# Antibody Fv variants against an Arc family DNA-binding protein

The target is an Arc family DNA-binding protein from Vibrionaceae: MSRDIAPFGLRMQSELKEKLEAIAKENKRSLNAEITSRLESTVSQVDELFISAEEAKLLAIESQGRIKERILKKTFRDILMGIEKGLDRVFVDLDDFNLDEMDDPTIDELLAPTEEKLKELGYDFEPNDVSFCIKLIR

The starting Fv, numbered sequentially along each chain: VH: EVQLVQSGAEVKKPGESLKISCKGSGYFYKLTKFGWVRQMPGKGLEWMGIIRPSNGVIRYSPSFQGQVTISADKSITTAYLQWSSLKASDTAMYYCARQGFLWGLQYWGQGTLVTVSS VL: DIVMTQTPLSSPVTLGQPASISCRSSQSLLASSGKTHLSWLQQRPGQPPRLLIYDVSYRLSGVPDRFSGSGAGTDFTLKISRVEAEDVGVYYCMQNVQVPYTFGGGTKVEIK

Backbone model:
């Protein structure tokens, strides 16, 4: 029990708080326990190198979700930078995501949210596999 | 602009070896794949296989497994198709295509006509 | 292997009239990503193939809007709303959901 530990304030957006509350409910523990567990996992010692195959699978799935969001954010940040620079097209470089080490179905899943958003917003982009060439001026 | 330039037409005899090439120009992405497609005279398209040069992964159509060798150079800009012993039935047009990872075959070479006759 | 079946084999068309090409796959082309990896290619006489449409309905830049794709699951259609002389050639559907990637047998579009 953490009753002897003085609390401190943490501000977070309501959307994030709601997500964490839902996860904590699923894990049958308090919001404080959920947050603390997640923070502890990010600062873990060397002993965390020995994880079970089942734990590794769960962590990999979570990491893939974050990669989808990172690709989406990078793509639209690069578009905005290209607009500011007056470019007629933008090449979005995805090298940092190590996609070349993944199988085709996994890469397809990781890129799908970004491709869907580009299509929804009416961007004309070349159908290429790792770098989006997005045309800004026709 | 992406362009794919294939090596010139070949006239060969049965039993001879052959290596044809496909060199890309323009911007190349690390996940870019080169595909090879056969078109026999008067016939449709047949996918032979693909290589991702950045990691060396090759996939063959079962119909072509063991019949040809697909390879690429270290610069990842040139792909090759190779026979150790040609047959008359290998007479066909051979296309390379830059296969977009998630999308179809978006860029095509001009083709290399291979004629195998005695 | 996924078998791709095209109909018709030949489509003679009067200039300015529509053409419709059907492609059926032996199994669903829906990927786990939610995308359906069905493409349409055009091969003009004496030329290499050219990609027109990917993921069922998405035209590449520079492809005229008279070309449209539709379909889902195993049944797909390419339509040319008003055939022009430059549209003469053979059209192929292709799947790239699983290896080996496979083509339909082709549909020849020609002017009457």
């Amino acid at each position: 029990m953490s009753r002897d530990i003085a609390p401190f304030g943490l501000r977070m957006q309501s959307e994030l708080k709601e997500k964490l509350e839902a996860i904590a409910k699923e894990n049958k523990r308090s919001l404080n326990a959920e947050i603390t567990s997640r923070l502890e996992s990010t600062v873990s010692q060397v002993d965390e190198l020995f994880i079970s195959a089942e734990e590794a699978k769960l962590l990999a799935i979570e990491s893939q979700g974050r990669i989808k969001e990172r690709i989406l954010k990078k793509t639209f940040r690069d578009i905005l930078m290209g607009i500011e620079k007056g470019l007629d097209r933008v090449f979005v470089d995805l090298d940092d995501f190590n996609l070349d080490e993944m199988d085709d179905p996994t890469i397809d899943e990781l890129l799908a949210p970004t491709e869907e958003k580009l299509k929804e917003l009416g961007y004309d982009f070349e159908p290429n596999d790792v770098s989006f060439c997005i045309k800004l001026i026709r | 602009e992406v362009q794919l330039v294939q090596s010139g037409a070949e006239v060969k005899k049965p039993g001879e070896s052959l290596k044809i090439s496909c060199k890309g120009s323009g911007y190349f992405y690390k996940l870019t794949k080169f595909g090879w497609v056969r078109q026999m005279p008067g016939k449709g398209l047949e996918w032979m296989g693909i290589i991702r040069p950045s990691n060396g992964v090759i996939r063959y159509s079962p119909s072509f497994q063991g019949q040809v060798t697909i390879s690429a150079d270290k610069s990842i800009t040139t792909a090759y198709l190779q026979w150790s012993s040609l047959k008359a039935s290998d007479t066909a047009m051979y296309y390379c295509a830059r296969q977009g990872f998630l999308w179809g075959l978006q860029y095509w070479g001009q083709g290399t006509l291979v004629t195998v006759s005695s | 292997d996924i078998v791709m079946t095209q109909t018709p084999l030949s489509s003679p068309v009067t200039l300015g009239q529509p053409a419709s090409i059907s492609c059926r796959s032996s199994q669903s082309l829906l990927a786990s990503s939610g995308k359906t990896h069905l493409s349409w290619l055009q091969q003009r006489p004496g030329q290499p193939p050219r990609l027109l449409i990917y993921d069922v309905s998405y035209r590449l830049s520079g492809v005229p809007d008279r070309f449209s794709g539709s379909g889902a699951g195993t049944d797909f259609t390419l339509k040319i709303s008003r055939v022009e002389a430059e549209d003469v050639g053979v059209y192929y559907c292709m799947q790239n959901v699983q290896v080996p990637y496979t083509f339909g047998g082709g549909t020849k579009v020609e002017i009457k």

All structures and effects on binding are computed, not measured by experiment.

## 1. VH F101Y

Introduced into the starting design, VH F101Y produces essentially no change in predicted binding. The phenylalanine lies against target Asp104, Ile107 and Asp129, while the tyrosine trades Asp104 for Leu111 and Val130. The exchange appears to be an even one, and the starting design remains the parent.

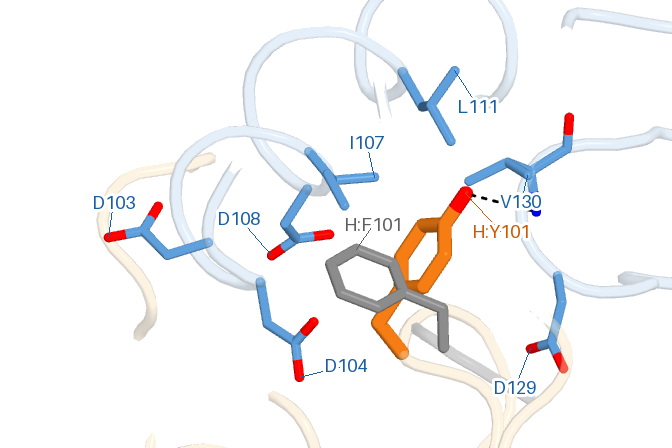
VH F101Y near target Asp104, Ile107, Leu111, Asp129 and Val130, with the old side chain gray, the new one orange and target residues blue. These views use one predicted model apiece and draw its polar contacts as dashes; some don't hold up in repeat predictions, and the text doesn't count them.

## 2. VH T32R/Q99H

The design carrying VH T32R/Q99H is predicted to bind more weakly than the parent. Both original residues only graze target Asp129, and the variant cannot be placed reliably on the target, so contacts do not explain the loss. Neither edit is kept.

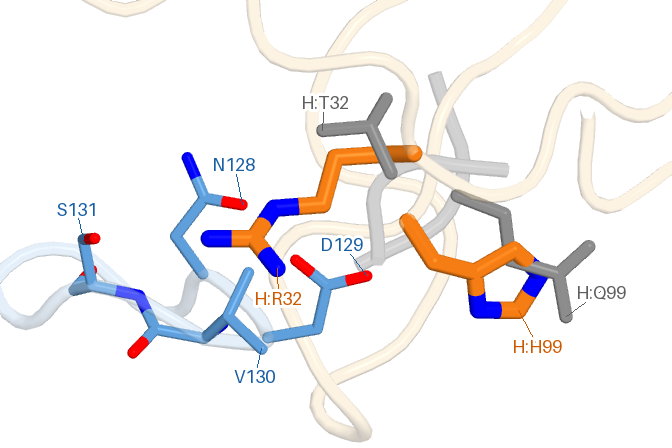
VH T32R/Q99H laid onto the parent's pose, beside target Asn128, Asp129, Val130 and Ser131.

## 3. VH G100F

VH G100F is expected to leave the Fv binding more tightly. Glycine scarcely reaches target Asp129, whereas phenylalanine rests against both Asp129 and Pro127. The ring probably covers surface that glycine cannot, although VL Tyr54 loses its own contact with target Pro127. This design becomes the parent.

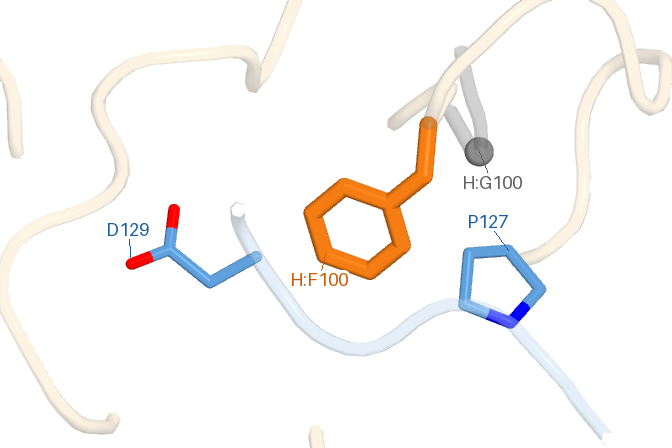
VH G100F with target Pro127 and Asp129.

## 4. VH F101Y

Made in the new parent, VH F101Y produces a large gain in predicted binding. Tyrosine retains the contacts with target Ile107 and Leu111, exchanges Pro127 for Asp108, and hydrogen bonds to Glu115. Since the same edit is neutral in design 1, the neighboring VH Phe100 probably alters how this ring sits. The edit is carried forward.

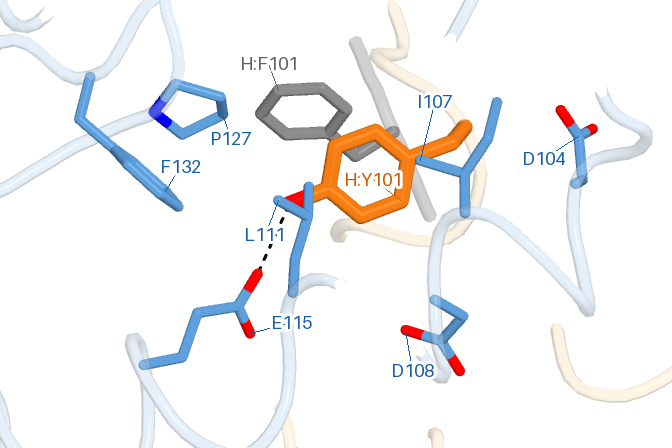
VH F101Y with target Ile107, Asp108, Leu111, Glu115 and Pro127.

## 5. VH K33F/Q99T

With VH K33F/Q99T, the modelled Fv binds more weakly than the parent. VH Lys33 forms a salt bridge with target Asp104, which phenylalanine can only lean against. Neither residue at VH position 99 makes lasting contact with the target. The lost charge pair is the likelier cause, though the edits are not tested apart, and both are dropped.

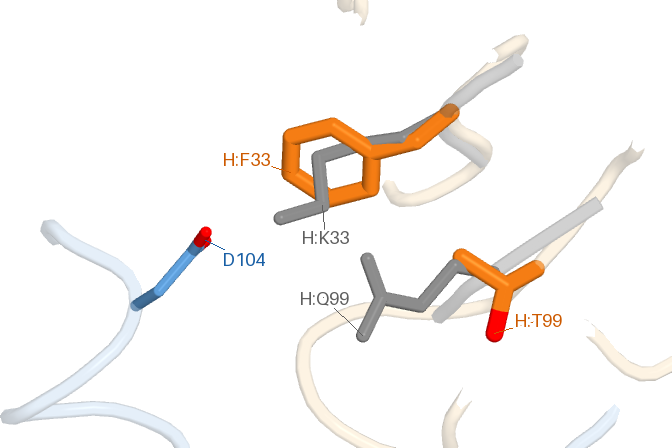
VH K33F/Q99T with target Asp104.

## 6. VH Y101V

VH Y101V is predicted to leave the Fv binding about as tightly. Valine keeps target Ile107 and Asp108 and adds Asp104, but gives up Leu111 and the hydrogen bond to Glu115. In possible compensation, VH Phe100 reaches target Leu111 and VH Arg52 bonds to the backbone of target Asp100. The tyrosine's hydrogen bond thus seems dispensable. The parent retains VH Tyr101.

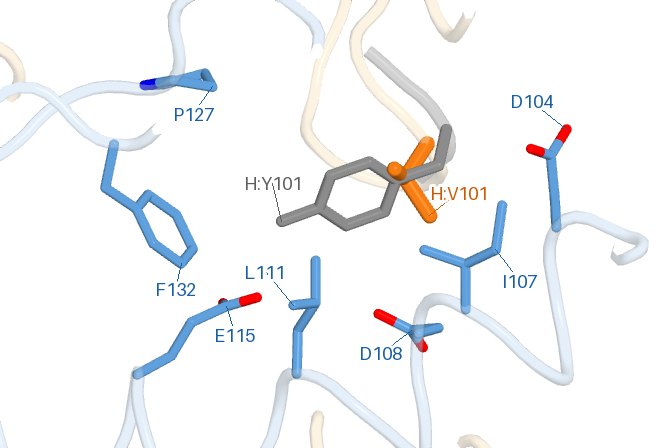
VH Y101V with target Asp104, Ile107, Asp108, Leu111 and Glu115.

## 7. VL S33M/D55Y

Introduced into the parent, VL S33M/D55Y produces a large loss in predicted binding. VL Ser33 hydrogen bonds to target Asp108, and VL Asp55 forms a salt bridge with target Lys119, despite lying near the like-charged Glu115. The replacements lack the chemistry for these bonds, but the variant has no dependable pose and neither edit can be singled out. The parent stands.

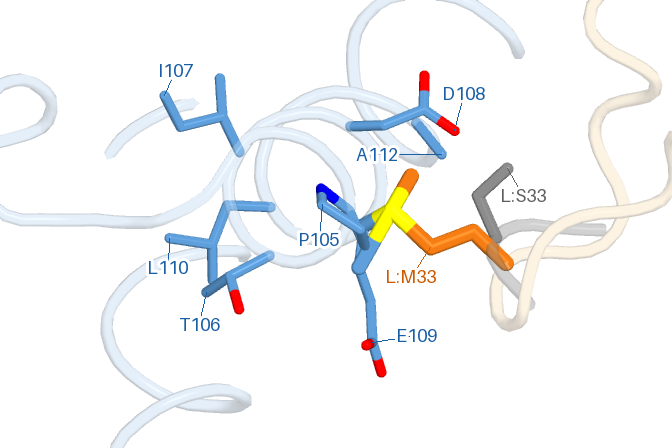
VL S33M with target Asp108, Glu109 and their neighbors.

## 8. VL H37R

The VL H37R design is computed to bind far more weakly than the parent. Histidine hydrogen bonds to target Asp108, while the arginine variant has no trustworthy placement. Arginine may be too long for the site despite its complementary charge, although no contacts confirm this. The edit is discarded.

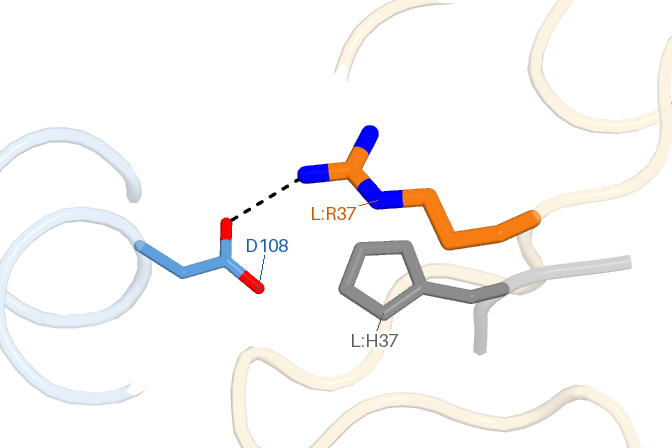
VL H37R with target Asp108.

## 9. VH L102M/VL K35R

Together, VH L102M/VL K35R are expected to leave the Fv binding more tightly. Methionine keeps the leucine's contacts with target Asp104 and Asp108 and adds Pro105. Arginine preserves the lysine's salt bridges to target Asp108 and Glu115, adds one to Glu116 and bonds to the Asp108 backbone, though it also approaches the positive Lys119. Its broad guanidinium group plausibly suits this acidic cluster, but the gain belongs to the pair. Both edits enter the parent.

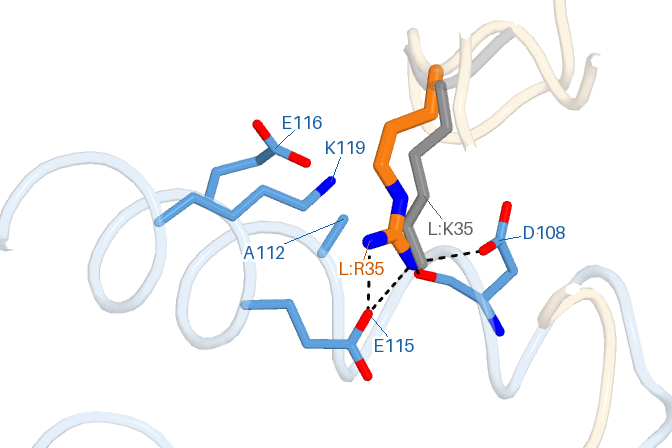
VL K35R with target Asp108, Ala112, Glu115, Glu116 and Lys119.

## 10. VL H37N

Placed in this parent, VL H37N produces a loss in predicted binding. Histidine touches and hydrogen bonds to target Asp108, whereas the shorter asparagine holds no stable contact. VL Arg35 also loses its salt bridge to target Glu116. Taken with design 8, this suggests that the site needs a particular reach as well as polarity. Histidine is retained.

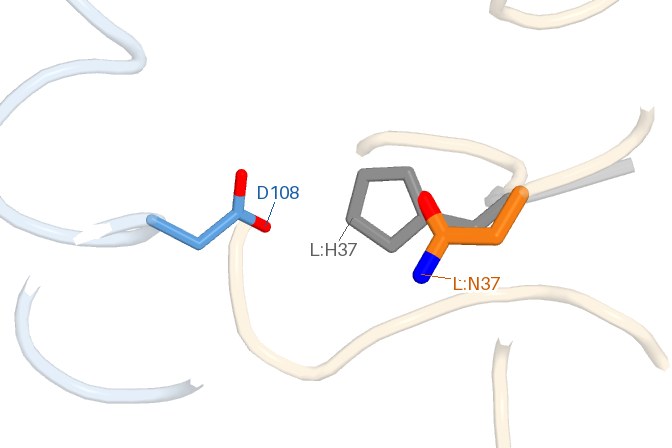
VL H37N with target Asp108.

## 11. VH L31R

With VH L31R, the Fv is predicted to bind far more weakly than the parent. Like leucine, arginine contacts target Leu99, Asp100, Asp129 and Val130, and its backbone bonds to Asp129. Only the contact between VH Lys30 and target Val130 disappears, which hardly explains so large a loss. Burying a charge beside hydrophobic side chains may be costly. Leucine stays.

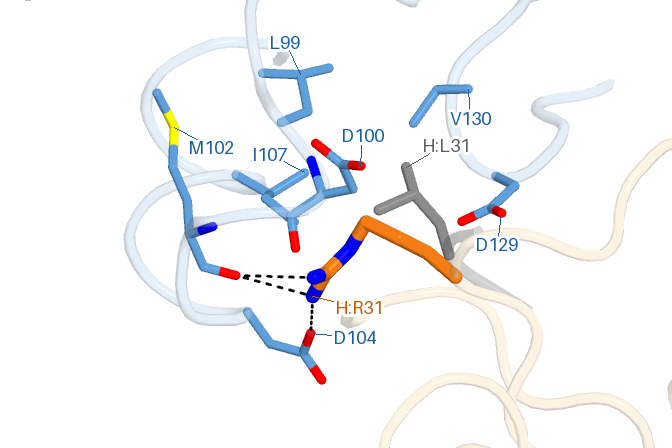
VH L31R with target Leu99, Asp100, Asp129 and Val130.

## 12. VH L31H/Y101R

VH L31H/Y101R is expected to leave the Fv binding less tightly. Histidine keeps target Asp100 and Val130 but loses Leu99 and Asp129. Arginine forms salt bridges with target Asp108, Glu115 and Asp129, giving up the tyrosine's contacts with Asp104, Leu111 and Pro127. The Fv also shifts, and VH Lys30 loses contacts. The new charge pairs apparently do not repay these losses, though each edit's share is unknown. Neither is kept.

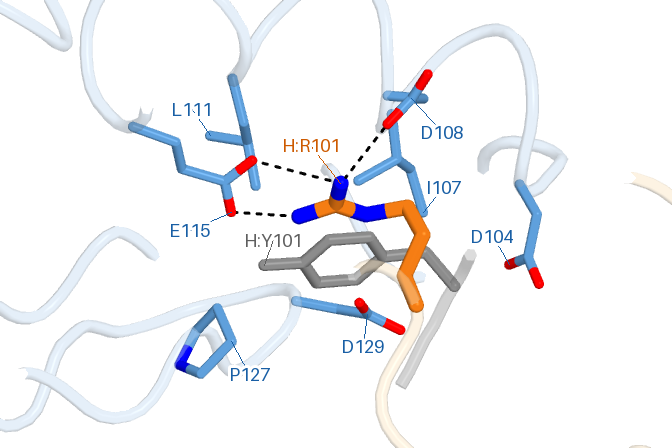
VH Y101R with target Ile107, Asp108, Leu111, Glu115 and Asp129.

## 13. VH F100G

Introduced into the parent, VH F100G produces a large loss in computed binding. Phenylalanine covers target Pro127, Asn128 and Asp129, while glycine makes no persistent contact. The backbones of VH Lys30 and Leu31 also lose their hydrogen bonds to target Asp129, suggesting that the ring helps seat CDR-H1. Phenylalanine is retained.

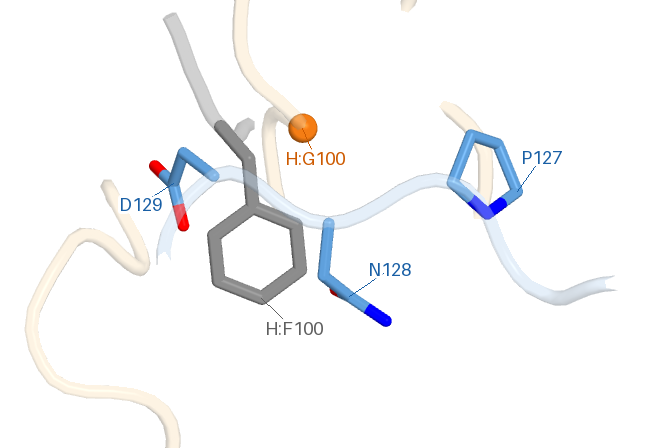
VH F100G with target Pro127, Asn128 and Asp129.

## 14. VH Y101F

The VH Y101F design is predicted to bind far more weakly than the parent. The ring keeps target Leu111 and Pro127, moves from Asp104 and Ile107 toward Asp129 and Phe132, and loses the hydrogen bond to Glu115. Valine also lacks that bond yet is tolerated in design 6, so the cause may be how the ring settles without its hydroxyl. The edit is not kept.

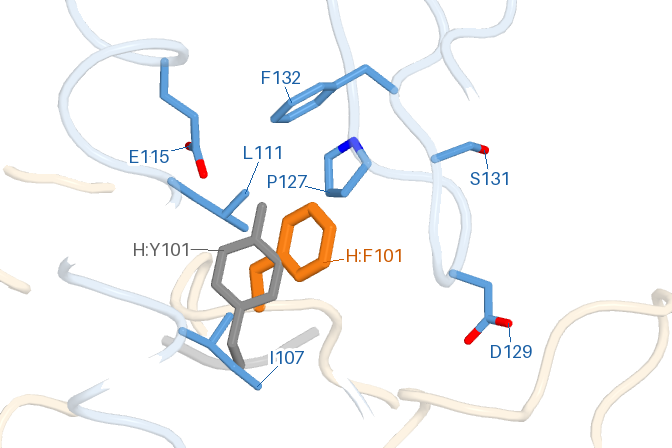
VH Y101F with target Ile107, Leu111, Glu115, Pro127, Asp129 and Phe132.

## What the predictions favor

Design 9 ranks highest, with predicted binding far stronger than that of the starting Fv. It carries VH G100F/F101Y/L102M and VL K35R.

Its sequence: VH: EVQLVQSGAEVKKPGESLKISCKGSGYFYKLTKFGWVRQMPGKGLEWMGIIRPSNGVIRYSPSFQGQVTISADKSITTAYLQWSSLKASDTAMYYCARQFYMWGLQYWGQGTLVTVSS VL: DIVMTQTPLSSPVTLGQPASISCRSSQSLLASSGRTHLSWLQQRPGQPPRLLIYDVSYRLSGVPDRFSGSGAGTDFTLKISRVEAEDVGVYYCMQNVQVPYTFGGGTKVEIK

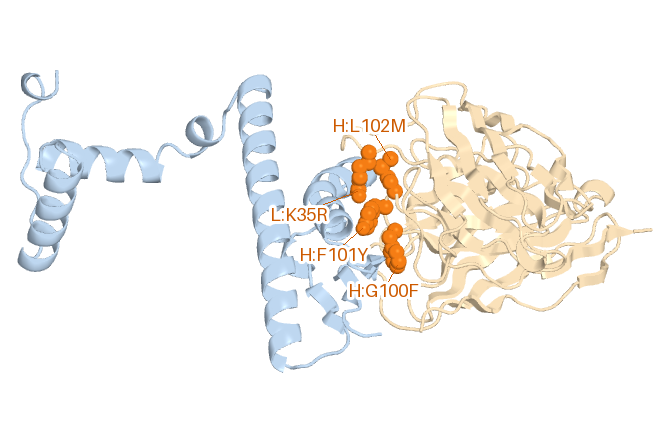
The final complex, with the target pale blue, the Fv pale orange and side chains that differ from the start as orange spheres.

The predictions favor a binder that covers the hydrophobic patches of this acidic surface: leucine at VH 31 against target Leu99 and Val130, and phenylalanine at VH 100 against target Pro127. Beside VH Phe100, they favor tyrosine at VH 101 against target Ile107, with valine comparable in the one background tested. Methionine at VH 102 and arginine at VL 35 are favored as a pair, along the target helix that bears Asp108.

The polar contacts worth preserving include VL His37 with target Asp108 and, judging from paired edits, VH Lys33, VL Ser33 and VL Asp55 with target Asp104, Asp108 and Lys119, respectively. The predictions disfavor glycine at VH 100, phenylalanine at VH 101 next to VH Phe100, asparagine at VL 37, and arginine at VH 31 or VL 37. Even on this acidic target, added positive charge appears useful only where the side chain also fits.